# Substitutions in a minibinder against YdeB

The starting design is a 64-residue minibinder that lays one strand along a strand of its target, with a helix resting alongside. The target is the putative transcription factor YdeB from Clostridium saccharobutylicum. Every structure and effect described here is predicted, with no input from binding measurements.

Target: MFSIGDKVVYPMQGIGIVEKIEDKVFSGKNKEYIIIKIFSNNLEIMIPSDKISNSNLRMISDNSTLDDILSSLNNMNNNSESLSSKERYQYNANKFKSGSLKDSAEVVYDLMLMNKEKALNTSEKQLYNIAHKFLVDEVSLIKDITESEATNFLHLDLN

Starting design: NSDNVIMIIMLVAKFLKKMKKKGKSVTPTVIVDDDGIDVLIYRYDDDGDTDEVLREVRKLLKKL

Predicted starting complex, target first:
Amino acid sequence: MFSIGDKVVYPMQGIGIVEKIEDKVFSGKNKEYIIIKIFSNNLEIMIPSDKISNSNLRMISDNSTLDDILSSLNNMNNNSESLSSKERYQYNANKFKSGSLKDSAEVVYDLMLMNKEKALNTSEKQLYNIAHKFLVDEVSLIKDITESEATNFLHLDLN
Amino acid sequence: NSDNVIMIIMLVAKFLKKMKKKGKSVTPTVIVDDDGIDVLIYRYDDDGDTDEVLREVRKLLKKL
Repeated sequence: MFSIGDKVVYPMQGIGIVEKIEDKVFSGKNKEYIIIKIFSNNLEIMIPSDKISNSNLRMISDNSTLDDILSSLNNMNNNSESLSSKERYQYNANKFKSGSLKDSAEVVYDLMLMNKEKALNTSEKQLYNIAHKFLVDEVSLIKDITESEATNFLHLDLN
Repeated sequence: NSDNVIMIIMLVAKFLKKMKKKGKSVTPTVIVDDDGIDVLIYRYDDDGDTDEVLREVRKLLKKL
């Protein structure tokens, strides 16, 4: 369960923090809410405690989970290689929406491989940039290192 | 359901970025509930545009 001060990830928004856990009344209903602040844009998200399991909100991953994900990347993508470029983009865009660290790492890896075949178009590069930023940010927190050090550790650059 | 919630939050984040480009300070709060999403908008530095901000948020929600 979440506690105040926990670093969390919300799908498509990146890293935030559990700012408060409070009872709130909305439309005559009194419920306990977990209140999250997204670091990048200060957006505040209130999720009822009883809906947390359905919300795709997650804690920052641990180091062993990260290492397992990264070691598994070489085996991941047999199905996406048969897709057209448009279908492969949509596959990756939908996968990134889950908010999981594994899916984000896999999306970044696949876009890197696509770029080796043919330079990414604008939409593909935009997806790479946001997914790569989220991955770097989380690795930086997991390993307590700088963003530059996390980028070098990952070795998932387009070139 | 949860995909719609994520998409609405993306639209609110895009709205927040738009307001910051206009030089307006807005701190939106998105409330996730069983029956849907309610959005609360706070203004910290300008009271004059509260009705405009609420209309823009309602437009975003209606696109869903």

Binder Pro28, Val30 and Val32 make backbone hydrogen bonds to target Glu44 and Met46. On the binder's helix, Ile6, Ile9 and Met10 cover the target from Tyr10 to Gln13. Below, residues belong to the binder unless marked as the target's, and the incumbent is the best design so far.

1. What do p.Asp33Met and p.Asp34Val do, when both aspartates form salt bridges with target Lys31, and Asp34 also with target Lys51? They are predicted to destabilize the complex greatly. The mutant has no reliable placement, perhaps because hydrophobic side chains cannot pair with those lysines.

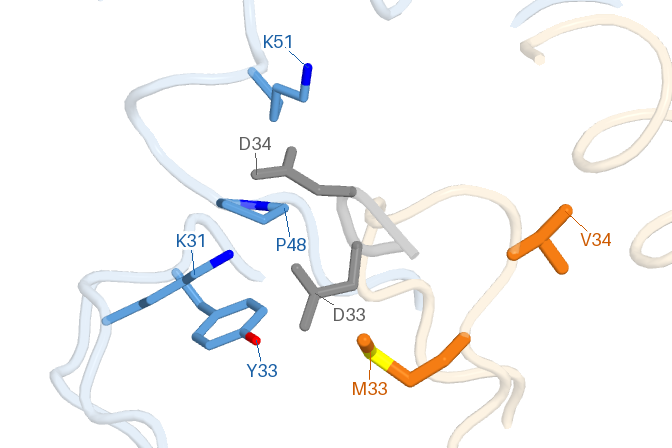
Substitutions p.Asp33Met and p.Asp34Val are overlaid on the earlier pose near target Lys31 and Lys51, with old side chains gray, new ones orange and target residues blue. The close-ups each come from a single predicted structure, whose polar contacts are dashed; only those that persist from model to model count as bonds in the text.

2. Ile6 rests on target Tyr10, Pro11 and Met12, and Leu40 on target Phe26, so how do p.Ile6Gln and p.Leu40Met fare? The prediction is a less stable complex. Gln6 only grazes the target, Met40 has no lasting contact, and Met10 leaves target Met12. Polar glutamine probably suits this greasy patch poorly, though either substitution could be responsible.

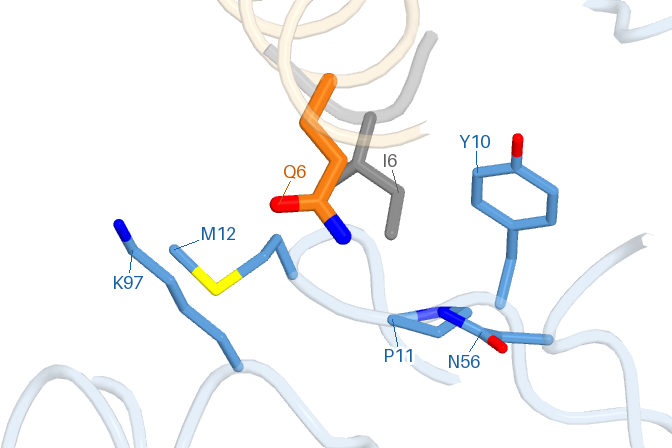
Substitution p.Ile6Gln is shown beside target Tyr10, Pro11 and Met12.

3. What follows from p.Ala13Tyr, where alanine brushes target Gln13, Asn41 and Leu43, together with p.Asp34Asn at the lysine-pairing aspartate? Strong destabilization is predicted. No convincing arrangement emerges, which could reflect crowding by the ring, loss of charge, or both.

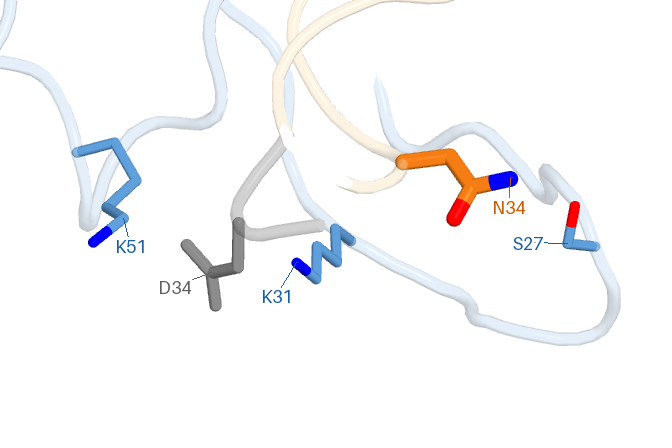
Substitution p.Asp34Asn is overlaid on the earlier pose near target Lys31 and Lys51.

4. Val30 pairs through its backbone with target Glu44 and Met46; what does p.Val30Leu do alone? It is predicted to destabilize the complex, and the binder's position becomes uncertain. Valine's compact, beta-branched side chain probably supports the paired strand better.

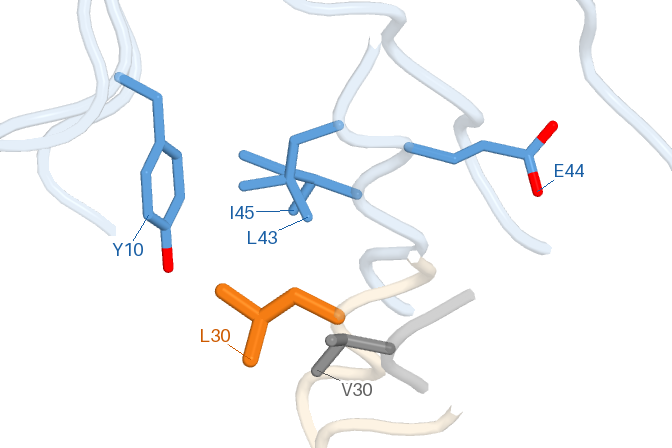
Substitution p.Val30Leu appears with target Tyr10, Leu43, Glu44 and Ile45.

5. How does the complex respond to p.Ile6Val, on the patch around target Pro11, and p.Asp35Asn, at a salt bridge to target Lys29? It loses predicted stability. The mutant cannot be placed with confidence, so reduced packing and lost charge are only possible causes.

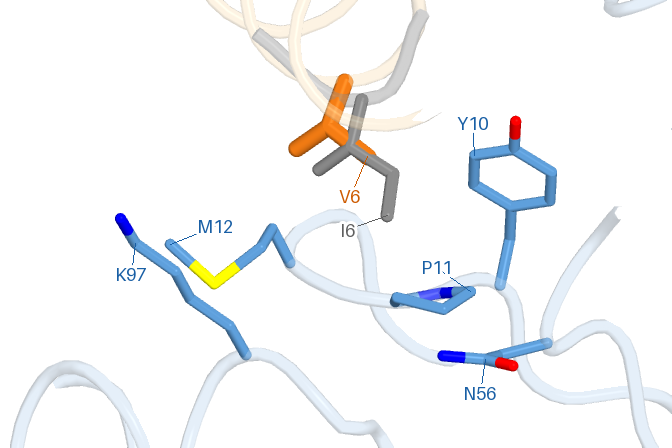
Target Tyr10, Pro11 and Met12 are drawn around p.Ile6Val.

6. What about p.Val32Tyr, where valine lies against target Ile47, plus p.Tyr42Arg, at a position with no lasting target contact? Predicted stability is about the same, and the incumbent stays. Tyr32 hydrogen-bonds to target Tyr10 and meets target Ile45, Ile47, Pro48 and Ser55. There seems to be room for a ring, although the added contacts bring the pair no net gain.

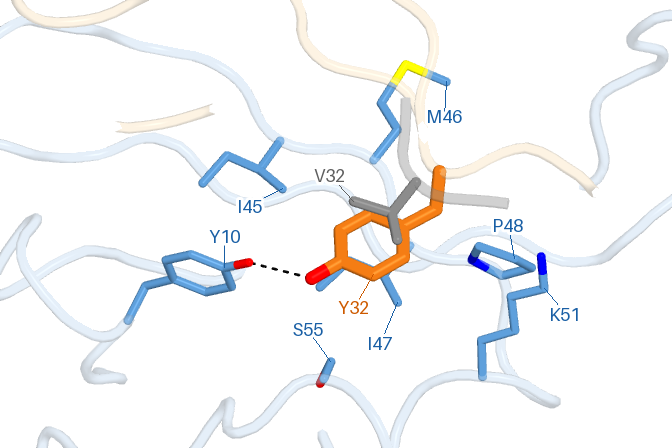
Substitution p.Val32Tyr is shown among target Tyr10, Ile45, Ile47, Pro48 and Ser55.

7. With Leu16 against target Asn41 and Asp38 skimming target Ser27, what comes of p.Leu16Met and p.Asp38Glu? They leave predicted stability essentially unchanged and are not kept. Met16 additionally reaches target Leu43, while Glu38 grazes target Phe26. Both preserve the original chemical character, which may explain the tolerance.

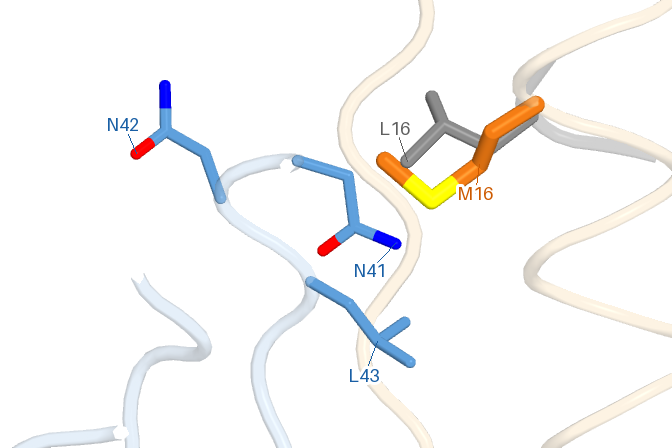
Substitution p.Leu16Met appears beside target Asn41, Asn42 and Leu43.

8. Ser2 lightly touches target Asn54 and Asn56, and Val32 sits on target Ile47; what do p.Ser2Asn and p.Val32Ile do? They are predicted to stabilize the complex, and this mutant becomes the incumbent. Asn2 hydrogen-bonds to the backbone of target Asn54 and lies against target Ser55. Ile32 meets target Pro48, and Leu16 gains target Leu43. The longer reach of either new side chain could contribute.

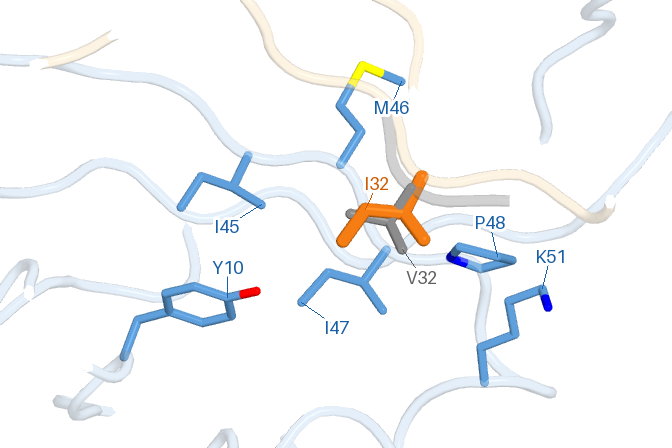
Substitution p.Val32Ile is shown with target Met46, Ile47 and Pro48.

9. What is the effect of p.Pro28Ala, where proline rests on target Leu43 and shares a backbone hydrogen bond with target Glu44? A large stabilization is predicted, and the substitution is carried forward. Ala28 now pairs with the backbones of both target Asn42 and Glu44, while Leu16, Val26 and Thr27 also engage target Asn42. Proline lacks a backbone NH, so supplying one probably lets the strand pairing extend.

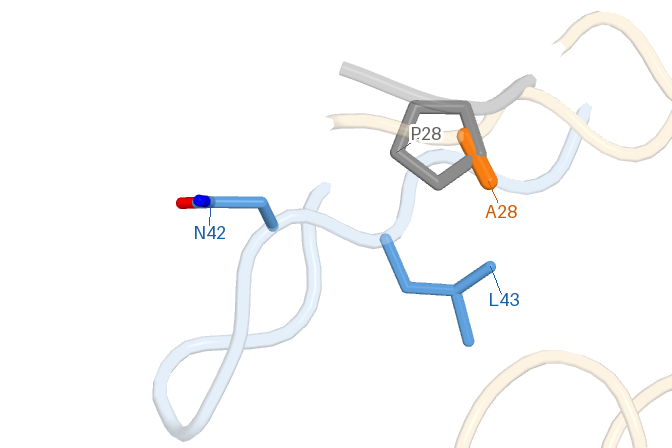
Target Asn42 and Leu43 are drawn next to p.Pro28Ala.

10. Val12 grazes target Leu43 and Ile32 meets target Pro48, so how do p.Val12Thr and p.Ile32Val fare? The pair is predicted to destabilize the complex. Thr12 keeps the glancing contact and Val32 touches target Ile47 and Pro48, so the contacts explain little. Added polarity in the helix or lost bulk on the strand may matter.

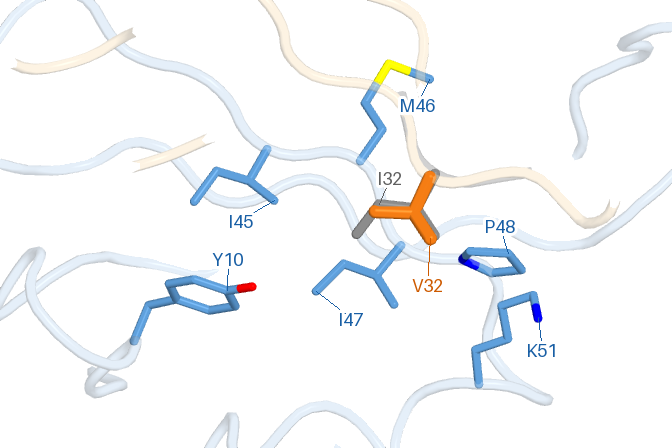
Substitution p.Ile32Val appears with target Met46, Ile47 and Pro48.

11. What happens with p.Ala13Leu, where alanine skims target Gln13 and Asn41, and p.Leu16Phe, where leucine lies on target Asn42 and Leu43? Predicted stability falls sharply. Phe16 adds target Asn41, but Ile6 loses target Tyr10 and Pro11, and Ile9 loses target Ile45. The combined bulk may lever the earlier turns of the helix away.

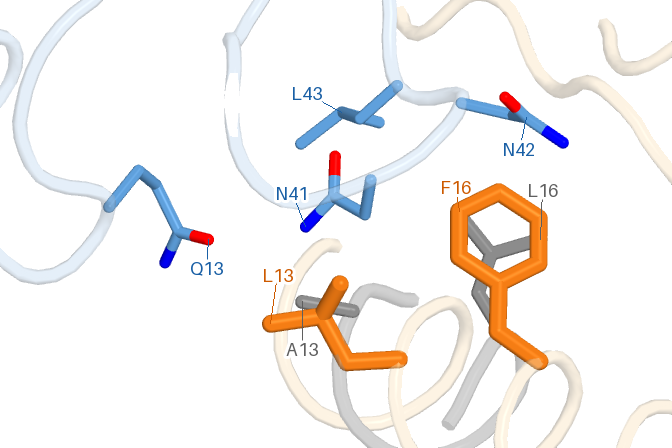
Substitutions p.Leu16Phe and p.Ala13Leu are shown near target Gln13, Asn41, Asn42 and Leu43.

12. Val30 pairs with the target strand, and Ile31 covers target Phe26 and Met46; what do p.Val30Met and p.Ile31Val bring? They are predicted to make the complex less stable. Yet the backbone bonds persist, Met30 reaches target Leu43 and Ile45, and Val31 adds target Tyr33. These contacts offer no clear cause, though losing beta-branching at position 30 may be costly, as suggested for leucine.

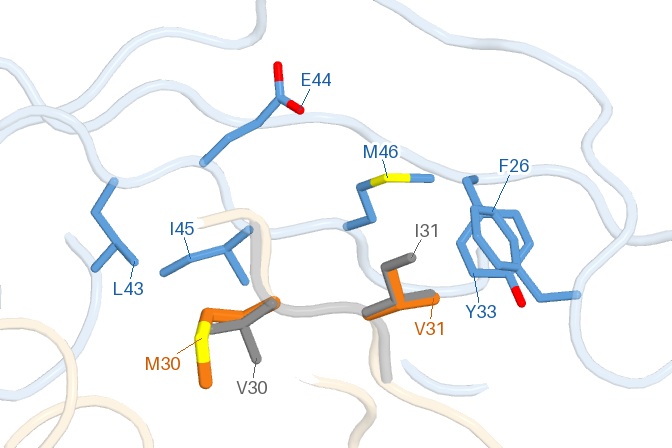
Substitutions p.Val30Met and p.Ile31Val appear among target Phe26, Tyr33, Leu43, Ile45 and Met46.

13. How do p.Asn2His and p.Ala13Val act, given that Asn2 engages target Asn54 and Ser55 while Ala13 brushes target Gln13 and Asn41? Destabilization is the predicted result. His2 hydrogen-bonds to target Asn56 instead, and Val13 makes only light contact. Losing the bond to the target backbone may count, as may valine's lower preference for helices.

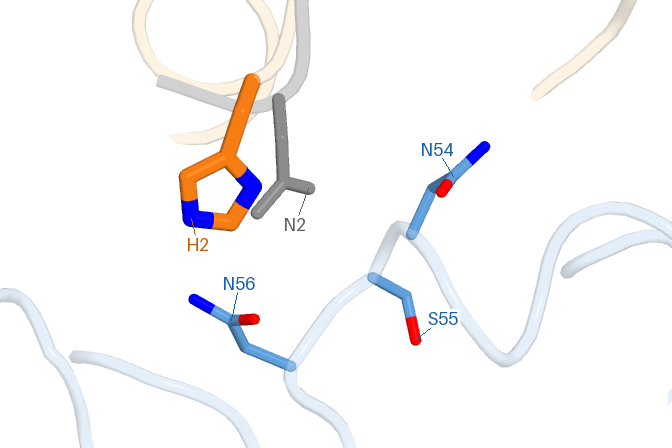
Substitution p.Asn2His is shown beside target Asn54, Ser55 and Asn56.

14. Thr27 lies against target Asn42, and Asp33 now only grazes target Phe26, Tyr33 and Lys51; what follows from p.Thr27Ala and p.Asp33Arg? They are predicted to stabilize the complex, and both join the incumbent. Ala27 still touches target Asn42, although Leu16 no longer does. Arg33 rests on target Phe26 and hydrogen-bonds to target Ser27. Its length and polar tip plausibly help, but its share is not isolated.

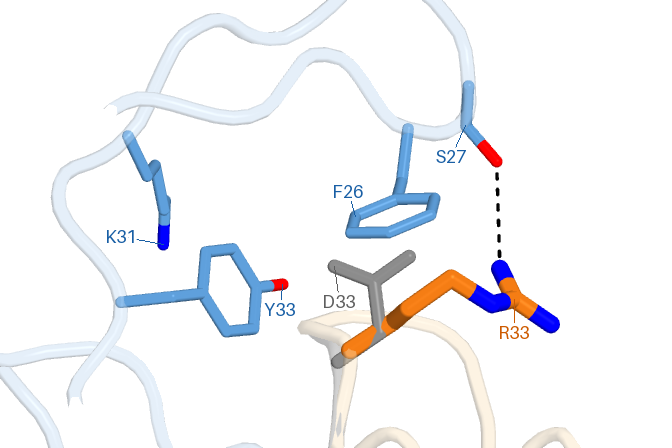
Target Phe26, Ser27, Lys31 and Tyr33 are drawn around p.Asp33Arg.

15. What does p.Tyr44Ser do to a design whose loop tyrosine hydrogen-bonds to target Asn42? Predicted stability hardly moves, so the incumbent stands. Ser44 makes no lasting contact, and Ala27 leaves target Asn42, suggesting that both interactions are dispensable.

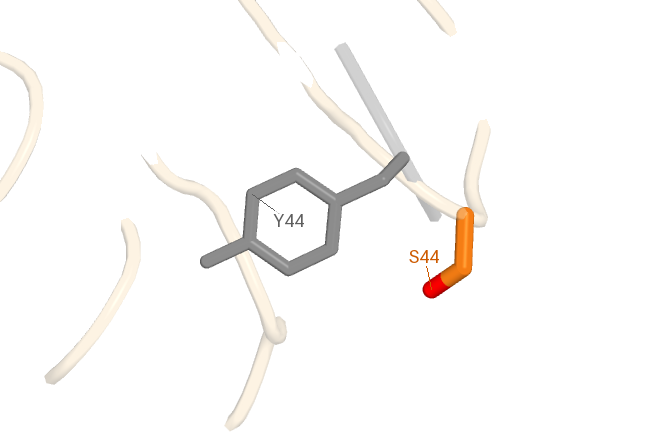
Substitution p.Tyr44Ser is shown with the old binder overlaid on the new pose and no target residue near enough to draw.

16. Ile9 sits among target Tyr10, Gln13 and Ile45, and Val12 skims target Leu43, so what comes of p.Ile9Val and p.Val12Thr? They are predicted to destabilize the complex severely. The binder sits differently, with Val9 on target Leu43 and Thr12 on target Glu44. A shorter side chain at 9 may weaken the helix's anchoring, but Thr12 also appears in an earlier unfavorable mutant and could contribute.

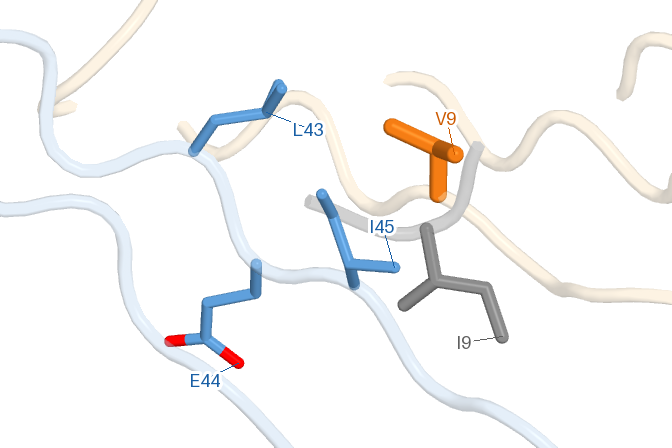
Substitution p.Ile9Val appears near target Leu43, Glu44 and Ile45, with the old binder overlaid on the new pose.

The best design overall is mutant 14, carrying p.Ser2Asn, p.Thr27Ala, p.Pro28Ala, p.Val32Ile and p.Asp33Arg. Its interface is confidently modelled, and its complex is predicted to be far more stable than the starting one.

Final design: NNDNVIMIIMLVAKFLKKMKKKGKSVAATVIIRDDGIDVLIYRYDDDGDTDEVLREVRKLLKKL

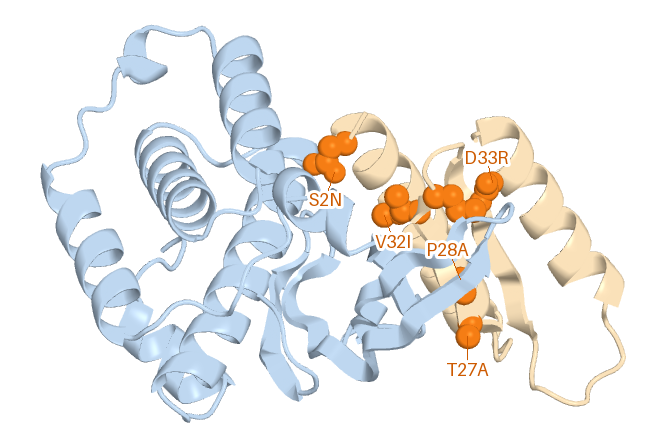
The final complex shows the target in pale blue and the binder in pale orange, with side chains that differ from the start as orange spheres.

Against this target, the predictions favor a binder strand whose backbone pairs with target Asn42, Glu44 and Met46. The clearest preferences are alanine over proline at binder position 28 and valine over leucine at 30. Isoleucines at 31 and 32 supply hydrophobic packing.

Evidence from paired substitutions is less specific. It favors isoleucines at 6 and 9 against the patch around target Tyr10, a hydrophobic residue at 12, small alanine at 13, and leucine or methionine at 16. At the edges, it favors Asn2 for the target backbone, Arg33 for target Phe26 and Ser27, and an acidic loop, whose Asp34 ends up paired with target Lys29 and Lys31. The predictions argue against enlarging positions 13 and 16 together, neutralizing that loop, or making the helix's hydrophobic anchors shorter or polar.